# Designing a nanobody against a peptidase inhibitor family I36 protein

Target, from Streptomyces zaomyceticus: MPWPPLAALAALTAAGLGLSTFLNGPDEPPASTAAGYERCAPRFVCFFSGSGGRGEMCAWEHDDAVWSEGDRACDWARKAAPRSVFDNGGADPKGFVHVAHFAANDFEDALGCVPRGARRDLALARPITSHIWATDC

Starting nanobody, numbered sequentially rather than by an antibody scheme: EVQLVESGGGLVQTGDSLRLSCAASGSTLNIKSYAWFRQAPGKQRELVARVFIAGFTIYADFAKVRFTISRDTAKQTVYLQMSSLRPEDTAVYYCAVKKNGKTYWGQGTQVTVSS

Modelled complex:
């Protein structure tokens, strides 16, 4: 009753190190994320209904105390919380290059502050109704 | 439960600078922001600047270039540095804090800018 040593895993031999050769580092490359955010023109802050700069976009060059009104109304934001943001703002000698955003009109009920150049998913899906360019984050 | 005392107002001329102070005393726990507001005769009270405990600062458009809000945490004091003052800056200036969803107001300090 001699059992053969089961080098049946000798087939393992071929698999050895080479099997991880399908190392396709899944480069979710910055390009795909950048393409979503590329819609945000320089000097604007842009909020998106999807993560990673995807979905519907609203864009502002200036402050907006009431997103639901005016020439720059952000209609989709009445029904869906923004999921991502890109502060593509330009330089400012006084440092108004960051974006504070709020759950209530007129810059009330602060939710967060987005640094200049930041591309950020918004962790909690909270309605946003106003934003303002701010110093210091 | 929190008391605010403004000081530093007065009569100044166009182009002058002025620094307002607001000392906070009493229960300062859970303060979320410090702010300056102003009210000119016959107008509604309006925000000038607000500094949030989280660190960021916002300004009304008229204040973004000429005014600076700051805090001295050790003294529980908030300041408004005003420069290049204009007659339209004439108002009573109020300190405010937001704590537990409620706004607390100081008595106000008069700023008058003559031409």
């Amino acid at each position: 009753m001699p059992w053969p040593p089961l080098a049946a895993l000798a087939a393992l031999t071929a698999a050895g190190l080479g099997l991880s050769t399908f190392l396709n580092g899944p480069d979710e490359p910055p390009a795909s994320t950048a393409a979503g955010y590329e819609r945000c023109a320089p000097r604007f802050v842009c909020f998106f209904s999807g993560s990673g700069g995807r979905g519907e976009m609203c864009a502002w060059e200036h402050d907006d105390a009431v997103w639901s009104e005016g020439d720059r109304a952000c209609d989709w934001a009445r029904k869906a919380a923004p999921r991502s943001v890109f502060d593509n703002g330009g330089a400012d000698p006084k440092g108004f290059v960051h974006v504070a955003h709020f759950a209530a009109n007129d810059f009330e009920d602060a939710l967060g502050c987005v640094p200049r150049g930041a591309r950020r998913d918004l962790a909690l899906a909270r309605p946003i109704t106003s934003h303002i360019w701010a110093t210091d984050c | 439960e929190v008391q605010l005392v403004e000081s530093g107002g007065g009569l100044v001329q166009t182009g002058d600078s002025l620094r307002l102070s607001c000392a906070a005393s009493g229960s300062t726990l859970n303060i979320k922001s410090y702010a300056w507001f102003r009210q000119a005769p016959g107008k509604q009270r309006e925000l000038v600047a607000r500094v949030f405990i989280a660190g960021f600062t916002i300004y009304a458009d008229f204040a973004k270039v000429r005014f600076t809000i700051s805090r001295d945490t050790a003294k529980q004091t908030v300041y408004l540095q005003m420069s290049s003052l204009r007659p339209e800056d004439t108002a009573v200036y109020y300190c405010a804090v937001k704590k537990n969803g409620k706004t607390y107001w100081g008595q106000g300090t008069q700023v008058t800018v003559s031409s």

All structures and binding outcomes here are computational predictions, and none has been measured.

## CDR3 and the flanks of CDR2

Problem 1. What does T103Y, in the binder's CDR3, do to the starting design?

Solution. It is expected to enhance affinity and becomes the parent, the best design so far. T103 has no consistent target contact, whereas tyrosine rests against the target's E108 and hydrogen-bonds to it. The longer side chain probably helps by reaching that loop.

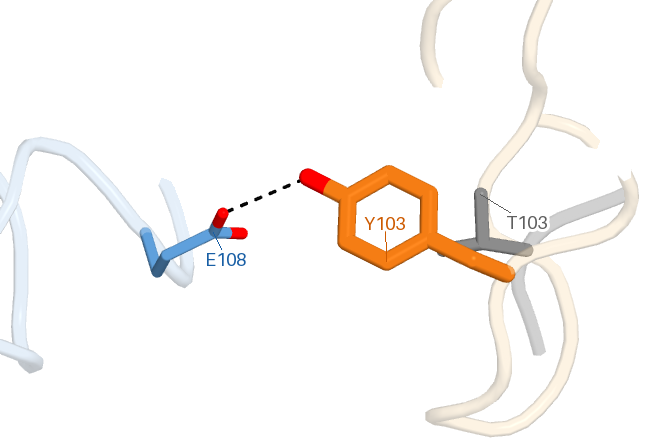
T103Y beside target E108, with the old side chain gray, the new one orange and target residues blue. Only one of the repeated predictions is pictured each time, with dashes for its possible hydrogen bonds; the description keeps to bonds found in a majority of the models.

Problem 2. How does the parent respond to R50Y+I58F in CDR2?

Solution. Predicted affinity falls sharply, so the parent stays. R50 forms a salt bridge with target E108 and hydrogen-bonds to the F107 backbone, while I58 lies against target F102 and I132. The variant cannot be placed reliably. Lost charge or added bulk could be responsible, but this step cannot separate them.

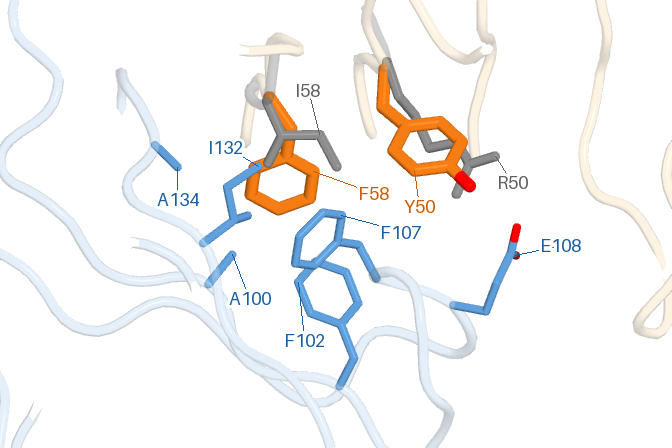
R50Y+I58F laid onto the parent's pose, near target F102, F107, E108 and I132.

## The middle of CDR2

Problem 3. What follows from A54M?

Solution. This replacement is expected to enhance affinity and is carried forward. Alanine makes no lasting contact, while methionine grazes target A110, L111 and G112. Binder F56 also gains contact with target F102, although binder T57 loses a hydrogen bond to T135. The benefit may come partly from neighboring side chains settling differently.

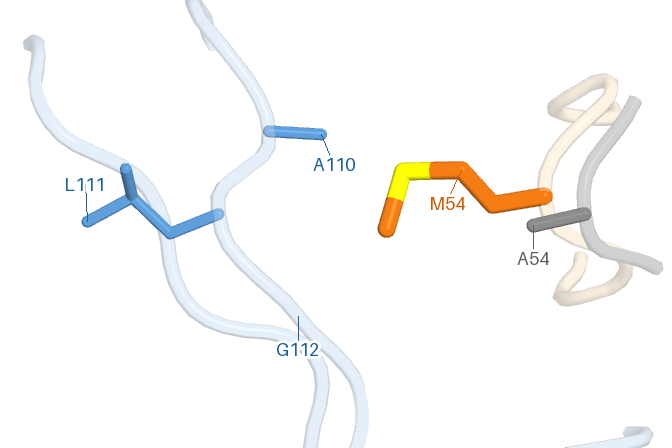
A54M with target A110, L111 and G112.

Problem 4. What happens with M54S at the same position?

Solution. Serine is expected to reduce affinity greatly, and M54 stays. The light contacts disappear, as do binder F56's contact with target F102 and the hydrogen bonds from binder R50 and T57 to the backbones of target F107 and T135. Binder K98 gains packing against target E108. Since both alanine and serine trail methionine, a longer nonpolar side chain may help seat the loop.

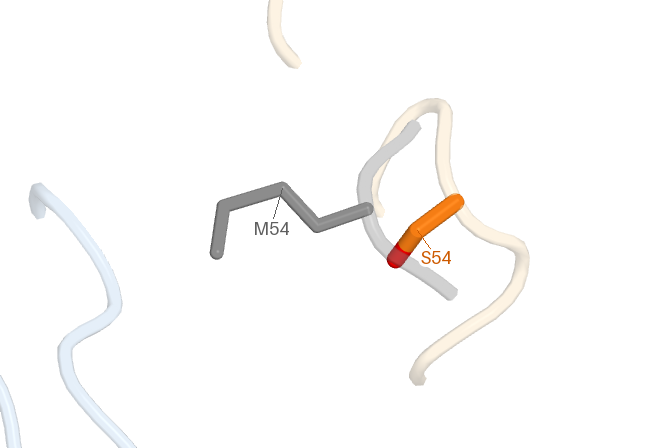
M54S with the parent binder laid onto the new pose and no target residue close enough to draw.

Problem 5. How does F56I+Y59L fare?

Solution. A large reduction in affinity is expected, leaving the parent in place. F56 covers target A100, F102, A110, C113 and A134, and Y59 leans on target F96. The variant has no dependable pose. Both replacements exchange a ring for a smaller branched chain, and either could be responsible.

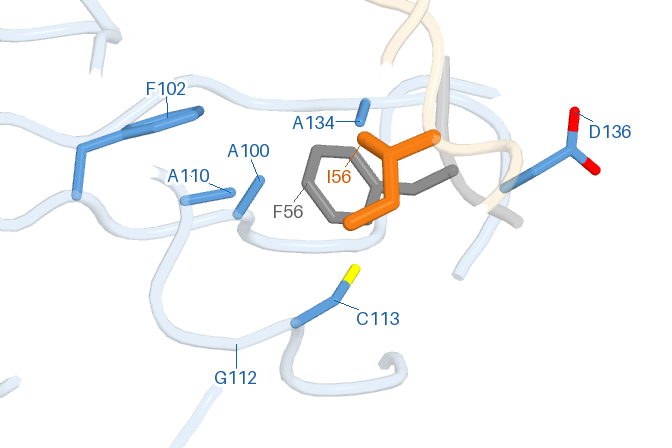
F56I among target A100, F102, A110, C113 and A134.

Problem 6. What is the effect of G55R+I58W?

Solution. The pair is expected to reduce affinity sharply and is dropped. In the parent, G55 just brushes target D136, and I58 nestles among target F102, F107 and I132. The variant's placement is uncertain. Tryptophan may crowd that patch, or the loop may need glycine's flexibility.

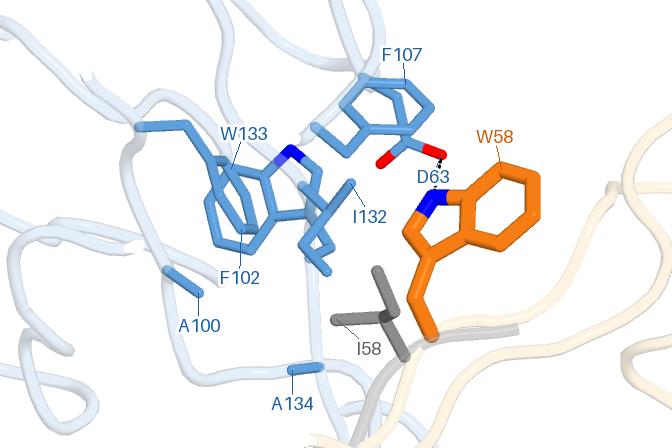
I58W near target F102, F107 and I132.

## Positions 52 and 103

Problem 7. What does adding a hydroxyl through F52Y do?

Solution. It is expected to reduce affinity, so F52 remains. Phenylalanine sits against target F102 and A110, but tyrosine keeps only A110. The polar hydroxyl may shift the ring away from its nonpolar partner.

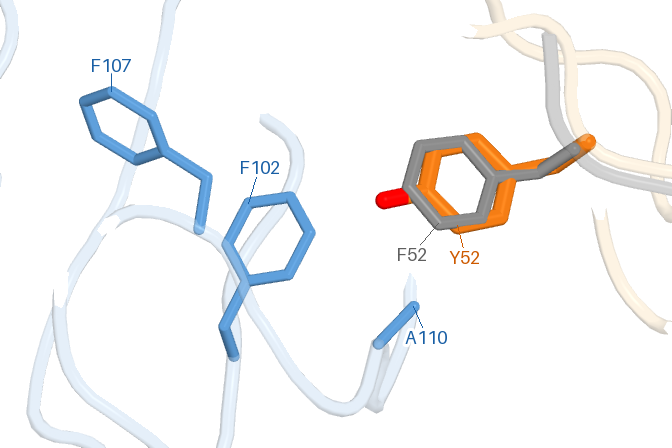
F52Y with target F102, F107 and A110.

Problem 8. How does Y103V compare with the parent?

Solution. Predicted affinity is reduced, and Y103 is kept. Valine neither hydrogen-bonds to target E108 nor rests against it, and binder R50 and I58 lose their contacts with target F107. Like the original threonine, valine seems too short to reach.

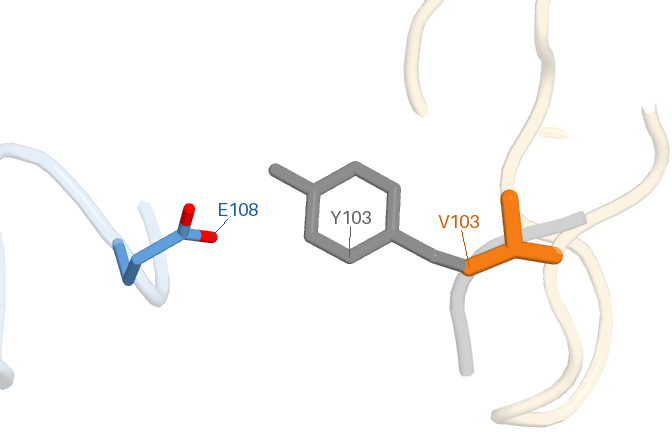
Y103V beside target E108.

Problem 9. What results from F52I?

Solution. Isoleucine is expected to reduce affinity greatly and is not adopted. It only skims target F102 and A110, and the backbone hydrogen bond between binder T57 and target T135 disappears. Together with F52Y, this suggests that the site favors a flat, wholly nonpolar ring.

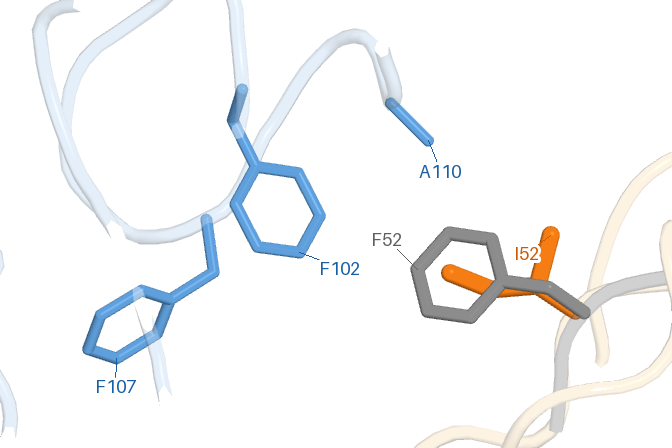
F52I with target F102, F107 and A110.

Problem 10. What about F52L+Y103M?

Solution. The parent stays, because a steep drop in affinity is expected. No trustworthy pose emerges. The replacements remove the ring facing target F102 and A110 and the hydroxyl available to target E108. Either loss could matter, judging from earlier steps.

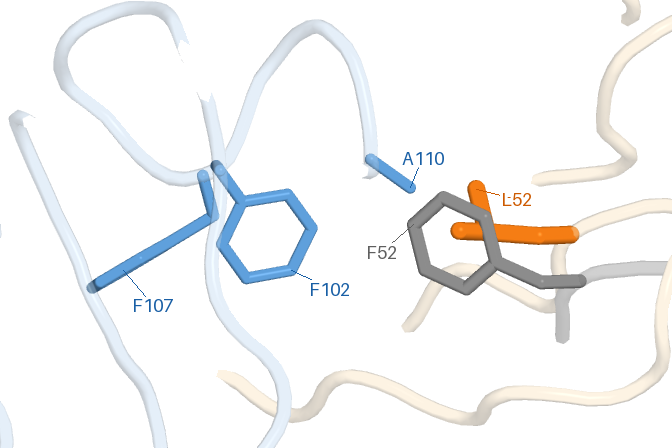
F52L near target F102, F107 and A110.

## Across CDR2 and CDR3

Problem 11. How does F56L+K98N, with one replacement in each loop, perform?

Solution. It is expected to enhance affinity and becomes the parent. L56 keeps target A100 and F102 but gives up A110, C113 and A134. N98 hydrogen-bonds to target E108, replacing lysine's salt bridges to E108 and D109. Binder R50 gains a hydrogen bond to the target's D106 backbone, while binder T57 loses its backbone bond to T135. These contacts do not clearly explain the gain, and neither replacement can be credited alone.

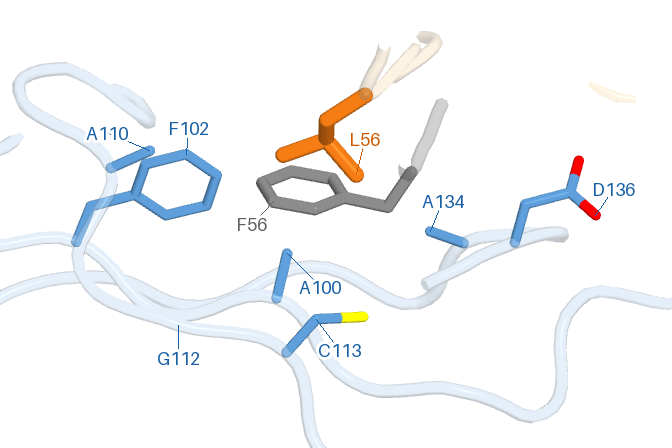
F56L among target A100, F102, A110, C113 and A134.

Problem 12. What does R50D+F52L do to this parent?

Solution. It is expected to reduce affinity severely and is discarded. R50 pairs with target E108 and bonds to the D106 and F107 backbones, while F52 meets target F102 and A110. The variant's pose is unreliable. Aspartate would bring negative charge to an acidic loop, a plausible penalty, but the ring at 52 is lost too.

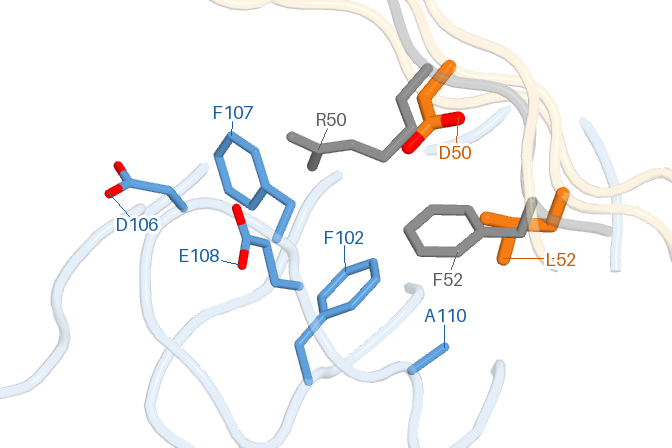
R50D+F52L near target F102, D106, F107, E108 and A110.

Problem 13. What happens with R50Y alone?

Solution. A large loss of affinity is predicted, so R50 stays. The variant cannot be positioned with confidence. Tyrosine lacks arginine's charge and its several hydrogen-bond donors, which probably suit target E108 and the adjacent backbone. This replacement could by itself account for the result of step 2.

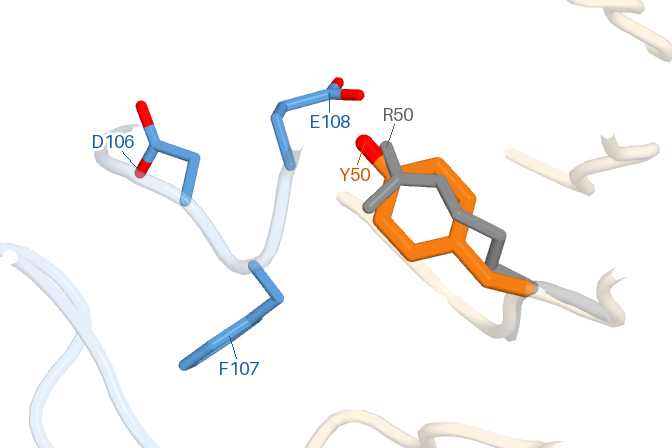
R50Y laid onto the parent's pose, beside target D106, F107 and E108.

Problem 14. What is the effect of I58L?

Solution. It is expected to reduce affinity greatly, and I58 is retained. Isoleucine fits against target F102, F107 and I132, whereas the leucine variant has no dependable placement. The two side chains have the same size but branch at different points, so shape probably matters here.

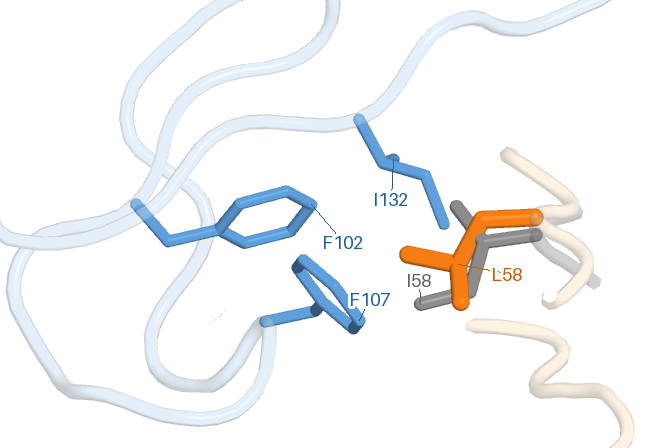
I58L with target F102, F107 and I132.

Problem 15. How does Y59R+Y103N fare?

Solution. Affinity is expected to fall steeply, and the parent stands. R59 still lies against target F96, and N103 still hydrogen-bonds to target E108 but no longer packs against it. Binder R50 loses its bond to target D106, and binder L56 loses target F102. Keeping the same partners appears insufficient, though the two replacements' effects cannot be separated.

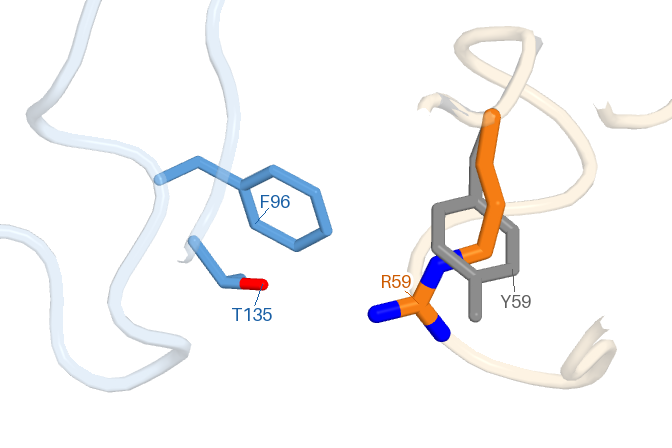
Y59R near target F96 and T135.

Problem 16. What follows from R50Y+Y59V?

Solution. This pair is expected to reduce affinity sharply and is not kept. With no reliable pose, it is unclear what survives of R50's bonds to target D106, F107 and E108 or Y59's contact with target F96. R50Y alone already carries a large penalty, so little can be learned about valine.

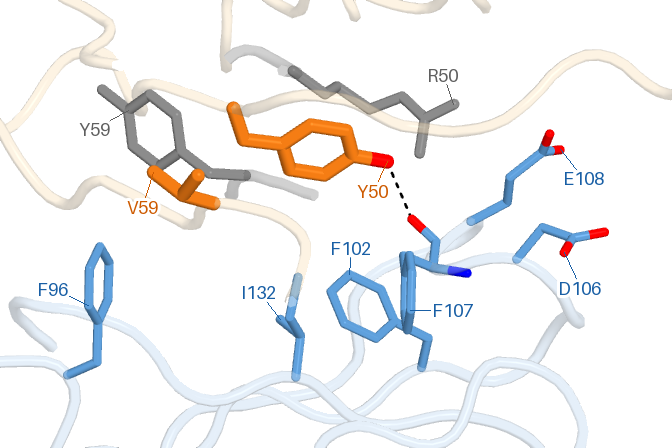
R50Y+Y59V near target F96, D106, F107 and E108.

## The whole interface

The best design comes from step 11 and carries A54M+F56L+K98N+T103Y. It has a confidently modelled interface and is expected to enhance affinity greatly over the start.

Final sequence: EVQLVESGGGLVQTGDSLRLSCAASGSTLNIKSYAWFRQAPGKQRELVARVFIMGLTIYADFAKVRFTISRDTAKQTVYLQMSSLRPEDTAVYYCAVNKNGKYYWGQGTQVTVSS

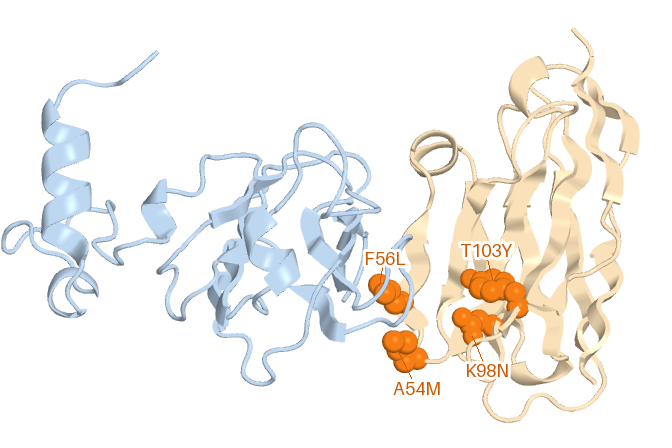
The final complex, with the target pale blue, the binder pale orange and side chains that differ from the start as orange spheres.

Against the nonpolar patch around the target's F102, the predictions favor closely fitting hydrophobic side chains: phenylalanine at binder position 52 and isoleucine at 58, with methionine nearby at 54. Leucine suits 56, at least alongside N98.

At the target's acidic D106–E108 loop, they favor arginine at binder position 50 for charge and backbone hydrogen bonds, and tyrosine at 103 for reach, packing and a hydrogen bond. Neutral asparagine can serve at 98.

Binder Y59 and K64 rest on target F96, with K64 also forming a salt bridge to target D63, and binder V65 meets target K94. Keeping Y59 is the cautious choice, although it is never replaced alone.

The predictions argue against losing arginine at 50, putting serine at 54 or a short side chain at 103, and making even conservative replacements such as F52Y, F52I or I58L.